Student: Which surface of the target, a bacterial nucleotidyltransferase domain-containing protein, does this antibody Fv cover?

Target: MDNIPDSVREVINNYLKSLEAHHIRIRKMVLFGSYVAGKADEWSDIDVALVSDDFEGDWFKDRNRIRRLTLATDNRLSPVPYRPESLLAPDPFFKNILETGIAI

Starting design: VH: QVQLQQSGAEVKKPGSSVKVSCKASGGSFSSYGISWVRQAPGQGLEWMGGIINSLGTTNYAQKFQGRVTITADESTSTAYMELSSLRSEDTAVYYCAQLNLKTLSLEYWGKGTLVTVSS VL: SYVLTQPPSASGTPGQRVAISCSGSNSNDEILFAHWYQQLPGAAPKLLIYSDNKRASGVPDRFSGSNSGTSASLAISRLQSEDEADYYCAAVDFISSTLVFGGGTKVTVL

The two are predicted to dock like this:
């Protein structure tokens, strides 16, 4: 039951295009949070985990690098950046995202 | 241009343990991982588990969980795989391979270590 | 658990094109970071294709890979006698956080 609104899908697609245009190649994106739980409304954050080998692995630097692209696309976007090795060694938060989220 | 030198062949009895070493030369040991892959005679490749060298973080295939222990010694650039409670079906060639953390591919492989389990 | 399925064998004559499929077979049908390994008789495996479609160093351009998201494919064009080997796909199982190999495909050059 993939009930993601079309407007949210368009935001996500535009975001992926913007990230790629700025040399951040996303290998995997997983939607999580209220949209997955079926509790989303128009004010809800669009929580996405992003996997890319173009991230450095530093929480502060990776978030700052994409902050302007994120805000320029949609201010509801709430990205969490991960490097590829996190797929083989996930922290508990990411493990839950991978198990319950919606792969895009 | 990483080279992986594995320890020599071993003959073991059922119920014992084996510890295979994998010494890396070239490259920076802390910048990659080591995976262990086995191949029984006439069979395919079977991933056993791996370690991210700088973090010491390990991950094991469910089949081997509880019997396999993978470690790395950064000071000697050497990874180890220990398999306990050996059975005859553990007879195989055991490979170590370098895990590229960017691509998650097994880029460079050792020549393999034959472990024979017989009574 | 996550299983990658390959045909057990494939064959062709010199100059032909041979393709090998690789598909997932459990609740995690997605194939992520598809890699291909060549194992010549008596040798250790060798990385051939990584990240779905990128050739490893020194691999001829007659080897190519693709991934539809749920099925990966290795193609060998202009088949040559030295291509007779076992070929394994591999991918990440992100649910269990493991690497998984397919069962392998023996390619015979007739």
């Amino acid at each position: 039951m993939d009930n993601i609104p079309d407007s949210v899908r368009e935001v996500i697609n535009n975001y992926l295009k913007s990230l790629e245009a700025h040399h951040i190649r996303i290998r995997k994106m997983v939607l999580f949070g209220s949209y997955v739980a079926g509790k989303a409304d128009e004010w809800s954050d669009i929580d996405v985990a992003l996997v890319s080998d173009d991230f450095e692995g530093d929480w502060f630097k990776d978030r700052n690098r994409i902050r302007r692209l994120t805000l320029a696309t949609d201010n509801r976007l709430s990205p969490v950046p991960y490097r590829p090795e996190s797929l083989l060694a996930p922290d508990p938060f990411f493990k839950n995202i991978l198990e319950t989220g919606i792969a895009i | 241009q990483v080279q992986l030198q594995q320890s020599g062949a071993e003959v073991k009895k059922p119920g014992s343990s084996v510890k295979v070493s994998c010494k890396a030369s070239g490259g920076s040991f802390s910048s990659y991982g080591i995976s262990w892959v086995r191949q029984a005679p006439g069979q395919g490749l079977e991933w056993m588990g791996g370690i991210i060298n700088s973090l010491g973080t390990t991950n094991y295939a469910q089949k081997f969980q509880g019997r396999v222990t993978i470690t790395a010694d950064e000071s000697t650039s050497t990874a180890y795989m220990e398999l306990s409670s050996l059975r005859s079906e553990d007879t195989a060639v055991y490979y170590c391979a370098q895990l590229n953390l960017k691509t998650l591919s097994l880029e460079y492989w050792g020549k393999g270590t034959l472990v024979t389990v017989s009574s | 658990s996550y299983v990658l399925t390959q045909p057990p064998s494939a064959s062709g004559t010199p100059g032909q094109r041979v393709a090998i499929s690789c598909s997932g077979s459990n609740s995690n049908d997605e194939i992520l970071f598809a890699h291909w390994y060549q194992q010549l008789p008596g040798a250790a495996p060798k990385l051939l294709i990584y990240s779905d479609n990128k050739r490893a160093s020194g691999v001829p351009d007659r080897f190519s890979g693709s991934n539809s998201g749920t099925s990966a494919s290795l193609a060998i064009s202009r088949l040559q006698s030295e291509d007779e080997a076992d070929y394994y796909c591999a991918a990440v199982d992100f649910i269990s956080s493991t690497l998984v190999f397919g069962g392998g495909t023996k390619v015979t050059v007739l």

Tutor: It covers a hydrophobic patch around target P84, L87, L88 and P90, bordered by L98 and the basic R27 and K28. Antibody residues carry VH or VL, and numbering is sequential along each chain. All structures and binding changes here are computed rather than measured, reflecting how a predictive model rates each interface.

Student: What happens in the first round, with VH L104F and VL F33R?

Tutor: VH L104 rests against target P84, and VL F33 against target R27 and L87. The variant underperforms badly in silico, with no reliable placement on the target. Arginine may repel target R27, or phenylalanine may crowd P84; the effects cannot be separated.

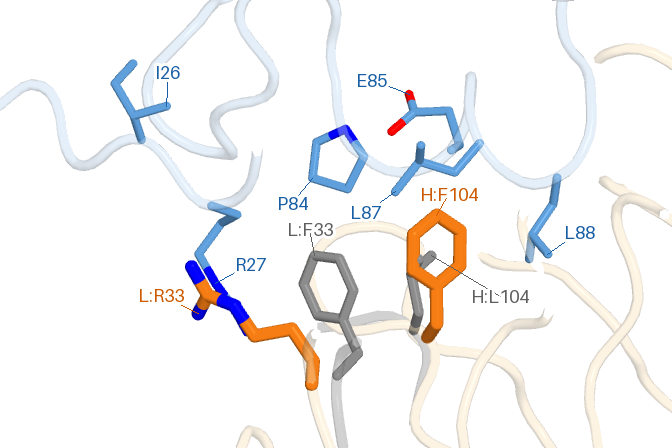
VH L104F and VL F33R overlaid on the earlier pose near target R27 and P84, with old side chains gray, new ones orange and target residues blue. These views use one predicted model apiece and draw its polar contacts as dashes; the description keeps to bonds found in a majority of the models.

Student: What about VL V92G with VL S97P?

Tutor: VL V92 grazes target L87 and L88. VL S97 hydrogen-bonds to the backbone of target L87 and nestles against L88 and P90. In silico, the pair greatly underperforms, leaving the binding geometry uncertain. Proline lacks serine's hydroxyl, and either substitution could reshape CDR-L3.

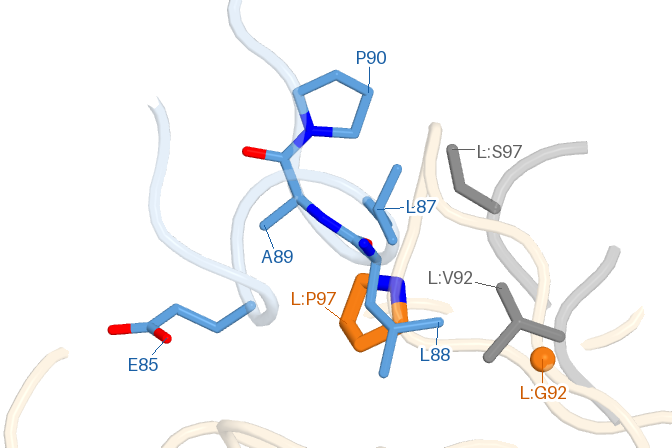
VL V92G and S97P overlaid on the earlier pose near target L87, L88 and P90.

Student: And VL F33Y, F94D and I95L together?

Tutor: VL F33 touches target R27 and L87, VL F94 lies against target K28 and L98, and VL I95 brushes target L98 and E99. This round underperforms severely in silico and yields no dependable structure. Losing the ring at VL 94 is one plausible cause.

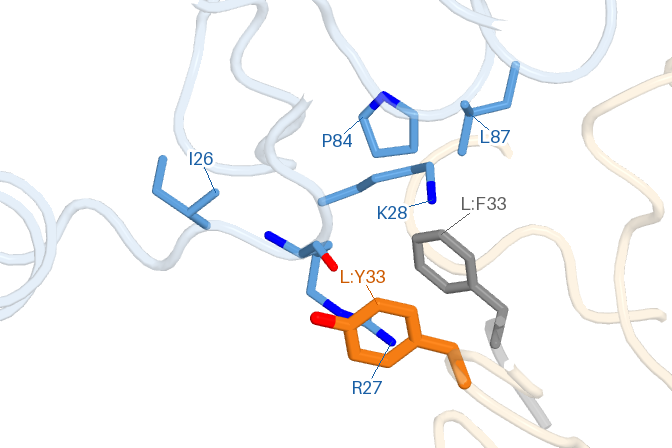
VL F33Y overlaid on the earlier pose near target R27 and L87.

Student: What does VL S97A do alone?

Tutor: That serine supplies the hydrogen bond to target L87's backbone. Alanine underperforms by a wide margin in silico, and the antibody has no clear placement. Since only a hydroxyl is removed, that bond probably helps anchor the loop.

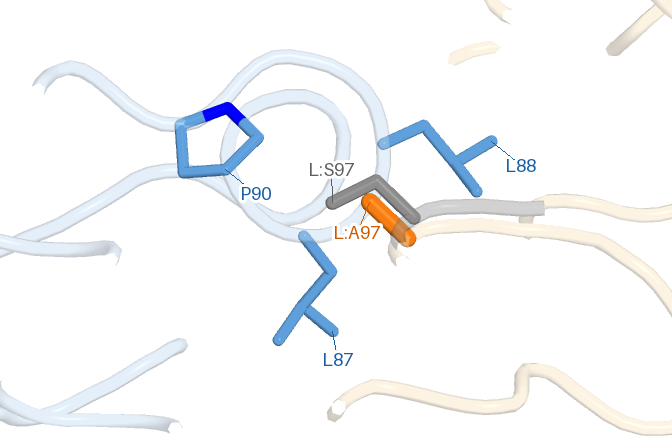
VL S97A beside target L87, L88 and P90.

Student: How do VL E30R and F33T fare?

Tutor: VL E30 forms a salt bridge with target K28, while VL F33 covers target R27 and L87. Together the substitutions heavily underperform in silico, with no trustworthy contacts to inspect. Charge reversal could repel target K28, and threonine would cover less surface than a ring.

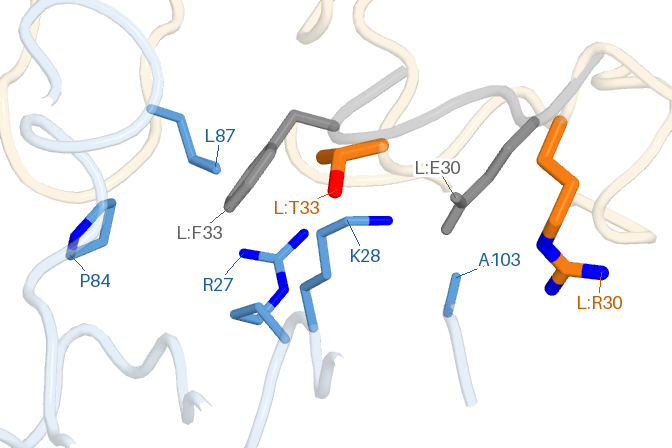
VL E30R and F33T overlaid on the earlier pose near target R27, K28 and L87.

Student: What about VH L99F and L101E with VL S51T?

Tutor: The original contacts are all slight: VH L99 with target L88, VH L101 with target R83, P84 and E85, and VL S51 with target R27. The combination strongly underperforms in silico, and its placement is unresolved. Glutamate near target E85, or extra bulk near L88, might be responsible.

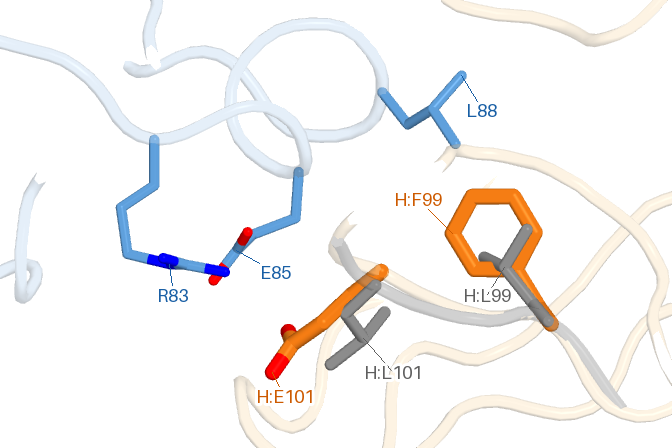
VH L99F and L101E overlaid on the earlier pose near target R83, E85 and L88.

Student: And VH L104F with VL L99F?

Tutor: These leucines meet target P84 and L88, respectively. In silico this variant also underperforms badly, without a credible bound arrangement. Both substitutions preserve hydrophobicity, so size or shape is the likelier problem at one or both sites.

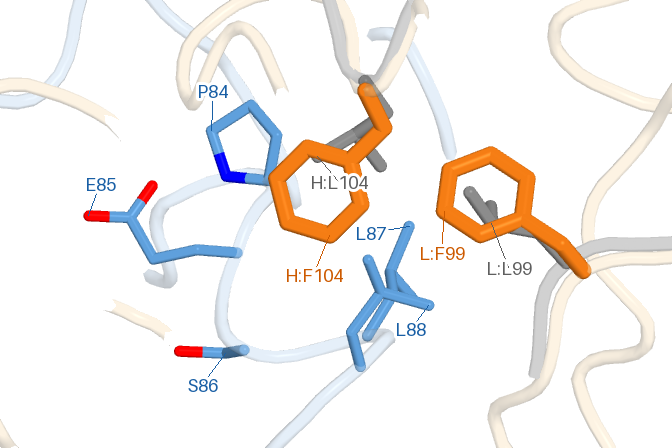
VH L104F and VL L99F overlaid on the earlier pose near target P84 and L88.

Student: What comes of VL F33Y with VL N53D?

Tutor: VL F33 sits against target R27 and L87; VL N53 has no consistent target contact. The pair outperforms the start in silico and becomes the working design. Tyrosine keeps both partners, and contacts appear elsewhere: VH L104 with target L88, VL L32 with target R27, and VL F94 with target A103. A ring with a polar tip may suit this boundary between charged and hydrophobic surface, while aspartate may complement the basic edge from a distance. This round cannot divide the credit.

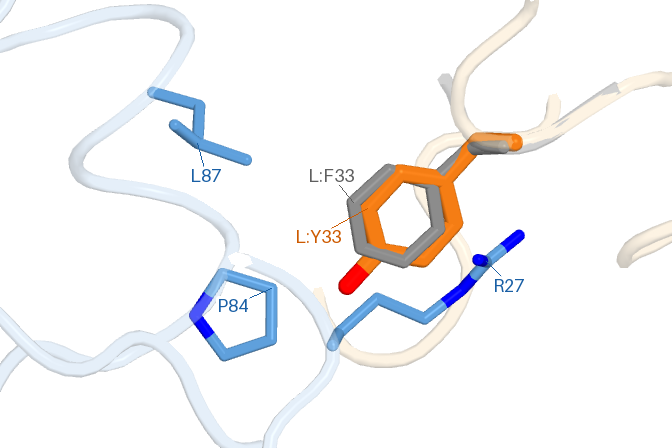
VL F33Y beside target R27, P84 and L87.

Student: How about VH N59I with VL Y33Q and F94Y?

Tutor: VH N59 hydrogen-bonds to target L88's backbone. VL Y33 contacts target R27 and L87, and VL F94 contacts target K28, L98 and A103. Against the working design, the trio greatly underperforms in silico, with no reliable geometry. Isoleucine cannot make a side-chain hydrogen bond and glutamine removes a ring, but no single substitution can be blamed.

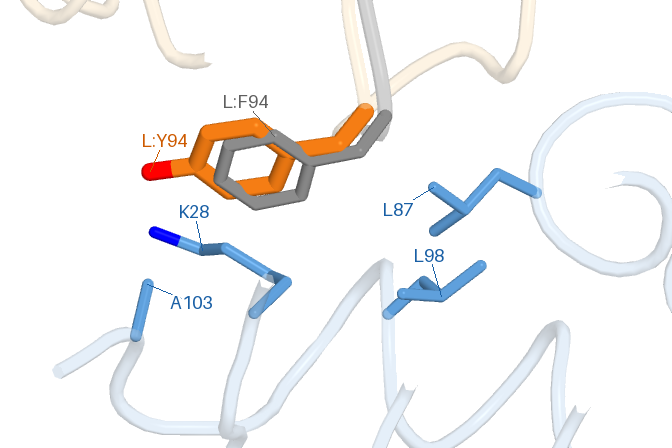
VL F94Y overlaid on the earlier pose near target K28, L98 and A103.

Student: And VH S28N with VL F94D?

Tutor: VH S28 makes no lasting contact, whereas VL F94 spans target K28, L98 and A103. The variant underperforms severely in silico. VL D94 forms a salt bridge with target K28 and still touches L98, but the antibody shifts. VH L104 leaves target L88, and target R27 loses both its contact with VL L32 and a salt bridge with VL D52. The new charge pair apparently cannot replace the ring's broad packing.

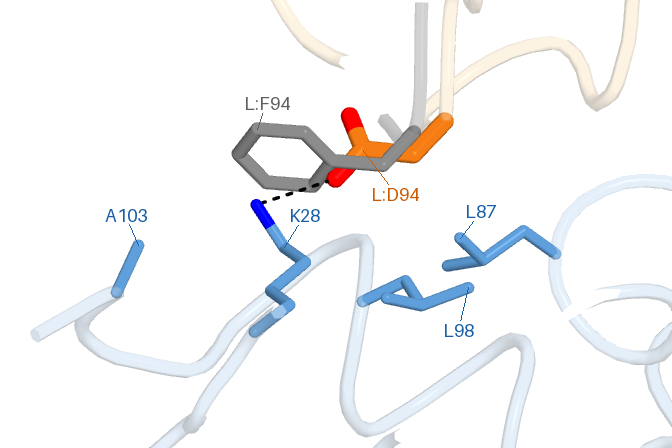
VL F94D beside target K28 and L98.

Student: What happens with VH T57I plus VL F94V and S97R?

Tutor: VH T57 skims target A89, VL F94 covers target K28, L98 and A103, and VL S97 bonds to target L87's backbone. This set heavily underperforms in silico, and its contacts are uncertain. Valine offers less surface, and arginine probably fits poorly in serine's small space.

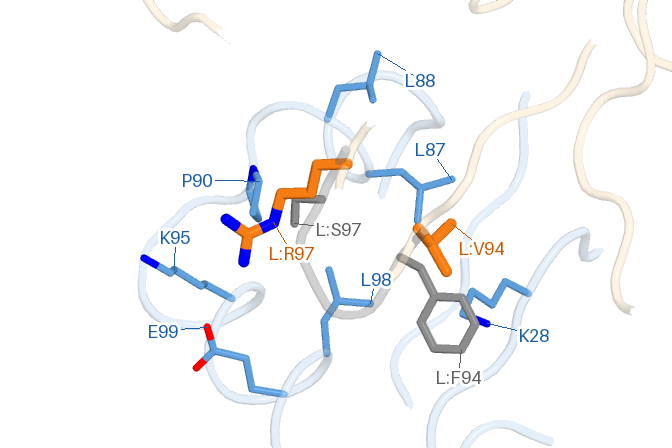
VL F94V and S97R near target K28, L87, P90 and L98.

Student: What about VH L55K with VL D29N and L99I?

Tutor: Only VL L99 has a steady partner, target L88. In silico, this combination outperforms the working design and replaces it. VL I99 still meets target L88, and the other two still lack steady contacts. Isoleucine's branching may fit better, but the contacts do not explain the gain.

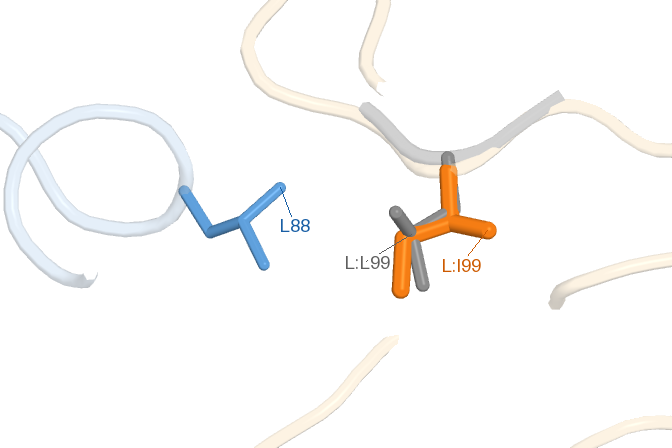
VL L99I beside target L88.

Student: And VL F94Y alone?

Tutor: The phenylalanine lies against target K28, L98 and A103. Tyrosine outperforms it in silico and joins the working design. It retains target K28 and L98 but drops A103. Perhaps the hydroxyl suits the polar surroundings while the ring preserves packing. A useful substitution can therefore hide in an unfavorable group, as in the ninth round.

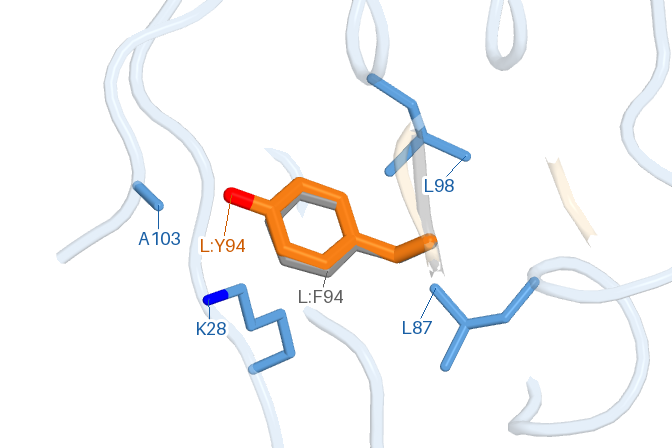
VL F94Y beside target K28, L98 and A103.

Student: What does VL T98V do?

Tutor: The threonine only grazes target L88. Valine performs about equally in silico, so the working design keeps threonine. The glancing contact persists, although VH L104 loses touch with target L87. This hydroxyl seems to matter little.

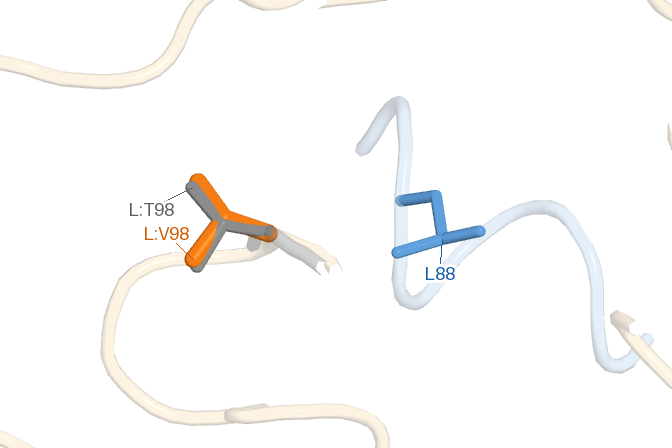
VL T98V beside target L88.

Student: How do VH N59I and L104E fare with VL I95N?

Tutor: VH N59 bonds to target L88's backbone, VH L104 now contacts target P84, E85, L87 and L88, and VL I95 brushes target L98 and E99. The variant underperforms by a wide margin in silico and adopts a different pose. VH I59 and E104 meet target F60, VH E104 forms a salt bridge with target R67, and VL N95 skims target K61. Placing a charge against the hydrophobic patch while losing a hydrogen bond plausibly disfavors the original site.

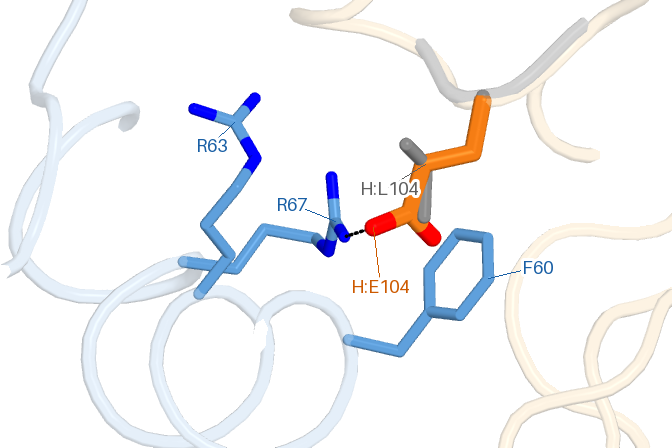
VH L104E near target F60, R63 and R67, with the old binder overlaid on the new pose.

Student: And VL Y33F?

Tutor: The tyrosine rests on target R27 and L87. Reverting it underperforms in silico, so tyrosine stays. Phenylalanine keeps both partners, and VL Y94 gains a hydrogen bond to target K28. However, VH L104 loses target E85 and L87, and VL L32 loses target R27. This isolates the hydroxyl at VL 33, which may help seat the neighboring loops.

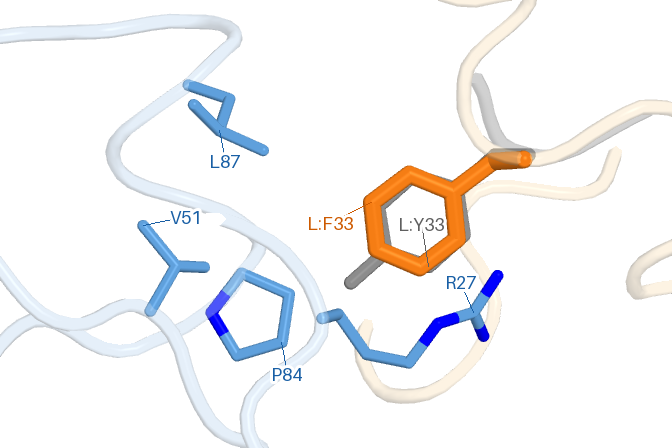
VL Y33F beside target R27, P84 and L87.

Student: Which design comes out best overall?

Tutor: The one carrying VH L55K and VL D29N, F33Y, N53D, F94Y and L99I. It far outperforms the start in silico, with a confidently predicted interface.

Final design: VH: QVQLQQSGAEVKKPGSSVKVSCKASGGSFSSYGISWVRQAPGQGLEWMGGIINSKGTTNYAQKFQGRVTITADESTSTAYMELSSLRSEDTAVYYCAQLNLKTLSLEYWGKGTLVTVSS VL: SYVLTQPPSASGTPGQRVAISCSGSNSNNEILYAHWYQQLPGAAPKLLIYSDDKRASGVPDRFSGSNSGTSASLAISRLQSEDEADYYCAAVDYISSTIVFGGGTKVTVL

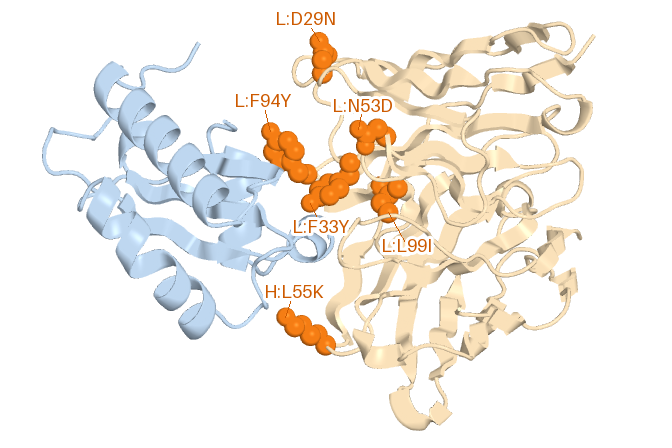
The final complex, with the target pale blue, the binder pale orange and side chains differing from the start as orange spheres.

Student: What does this target want from a binder?

Tutor: The predictions favor aliphatic side chains around target L88, supplied by VH L99 and L104 and VL V92 and I99. Small polar residues, VL S97 and VH N59, reach the backbone of target L87 and L88, with the serine's role the better supported. Along the basic edge, they favor tyrosines at VL 33 and 94, with acidic VL E30 and D52 pairing with target K28 and R27, respectively.

They disfavor removing the hydroxyl at VL 97 or VL 33. Less directly, the grouped substitutions argue against losing either tyrosine ring, reversing the charge at VL 30, or putting bulky rings or acids against the hydrophobic patch.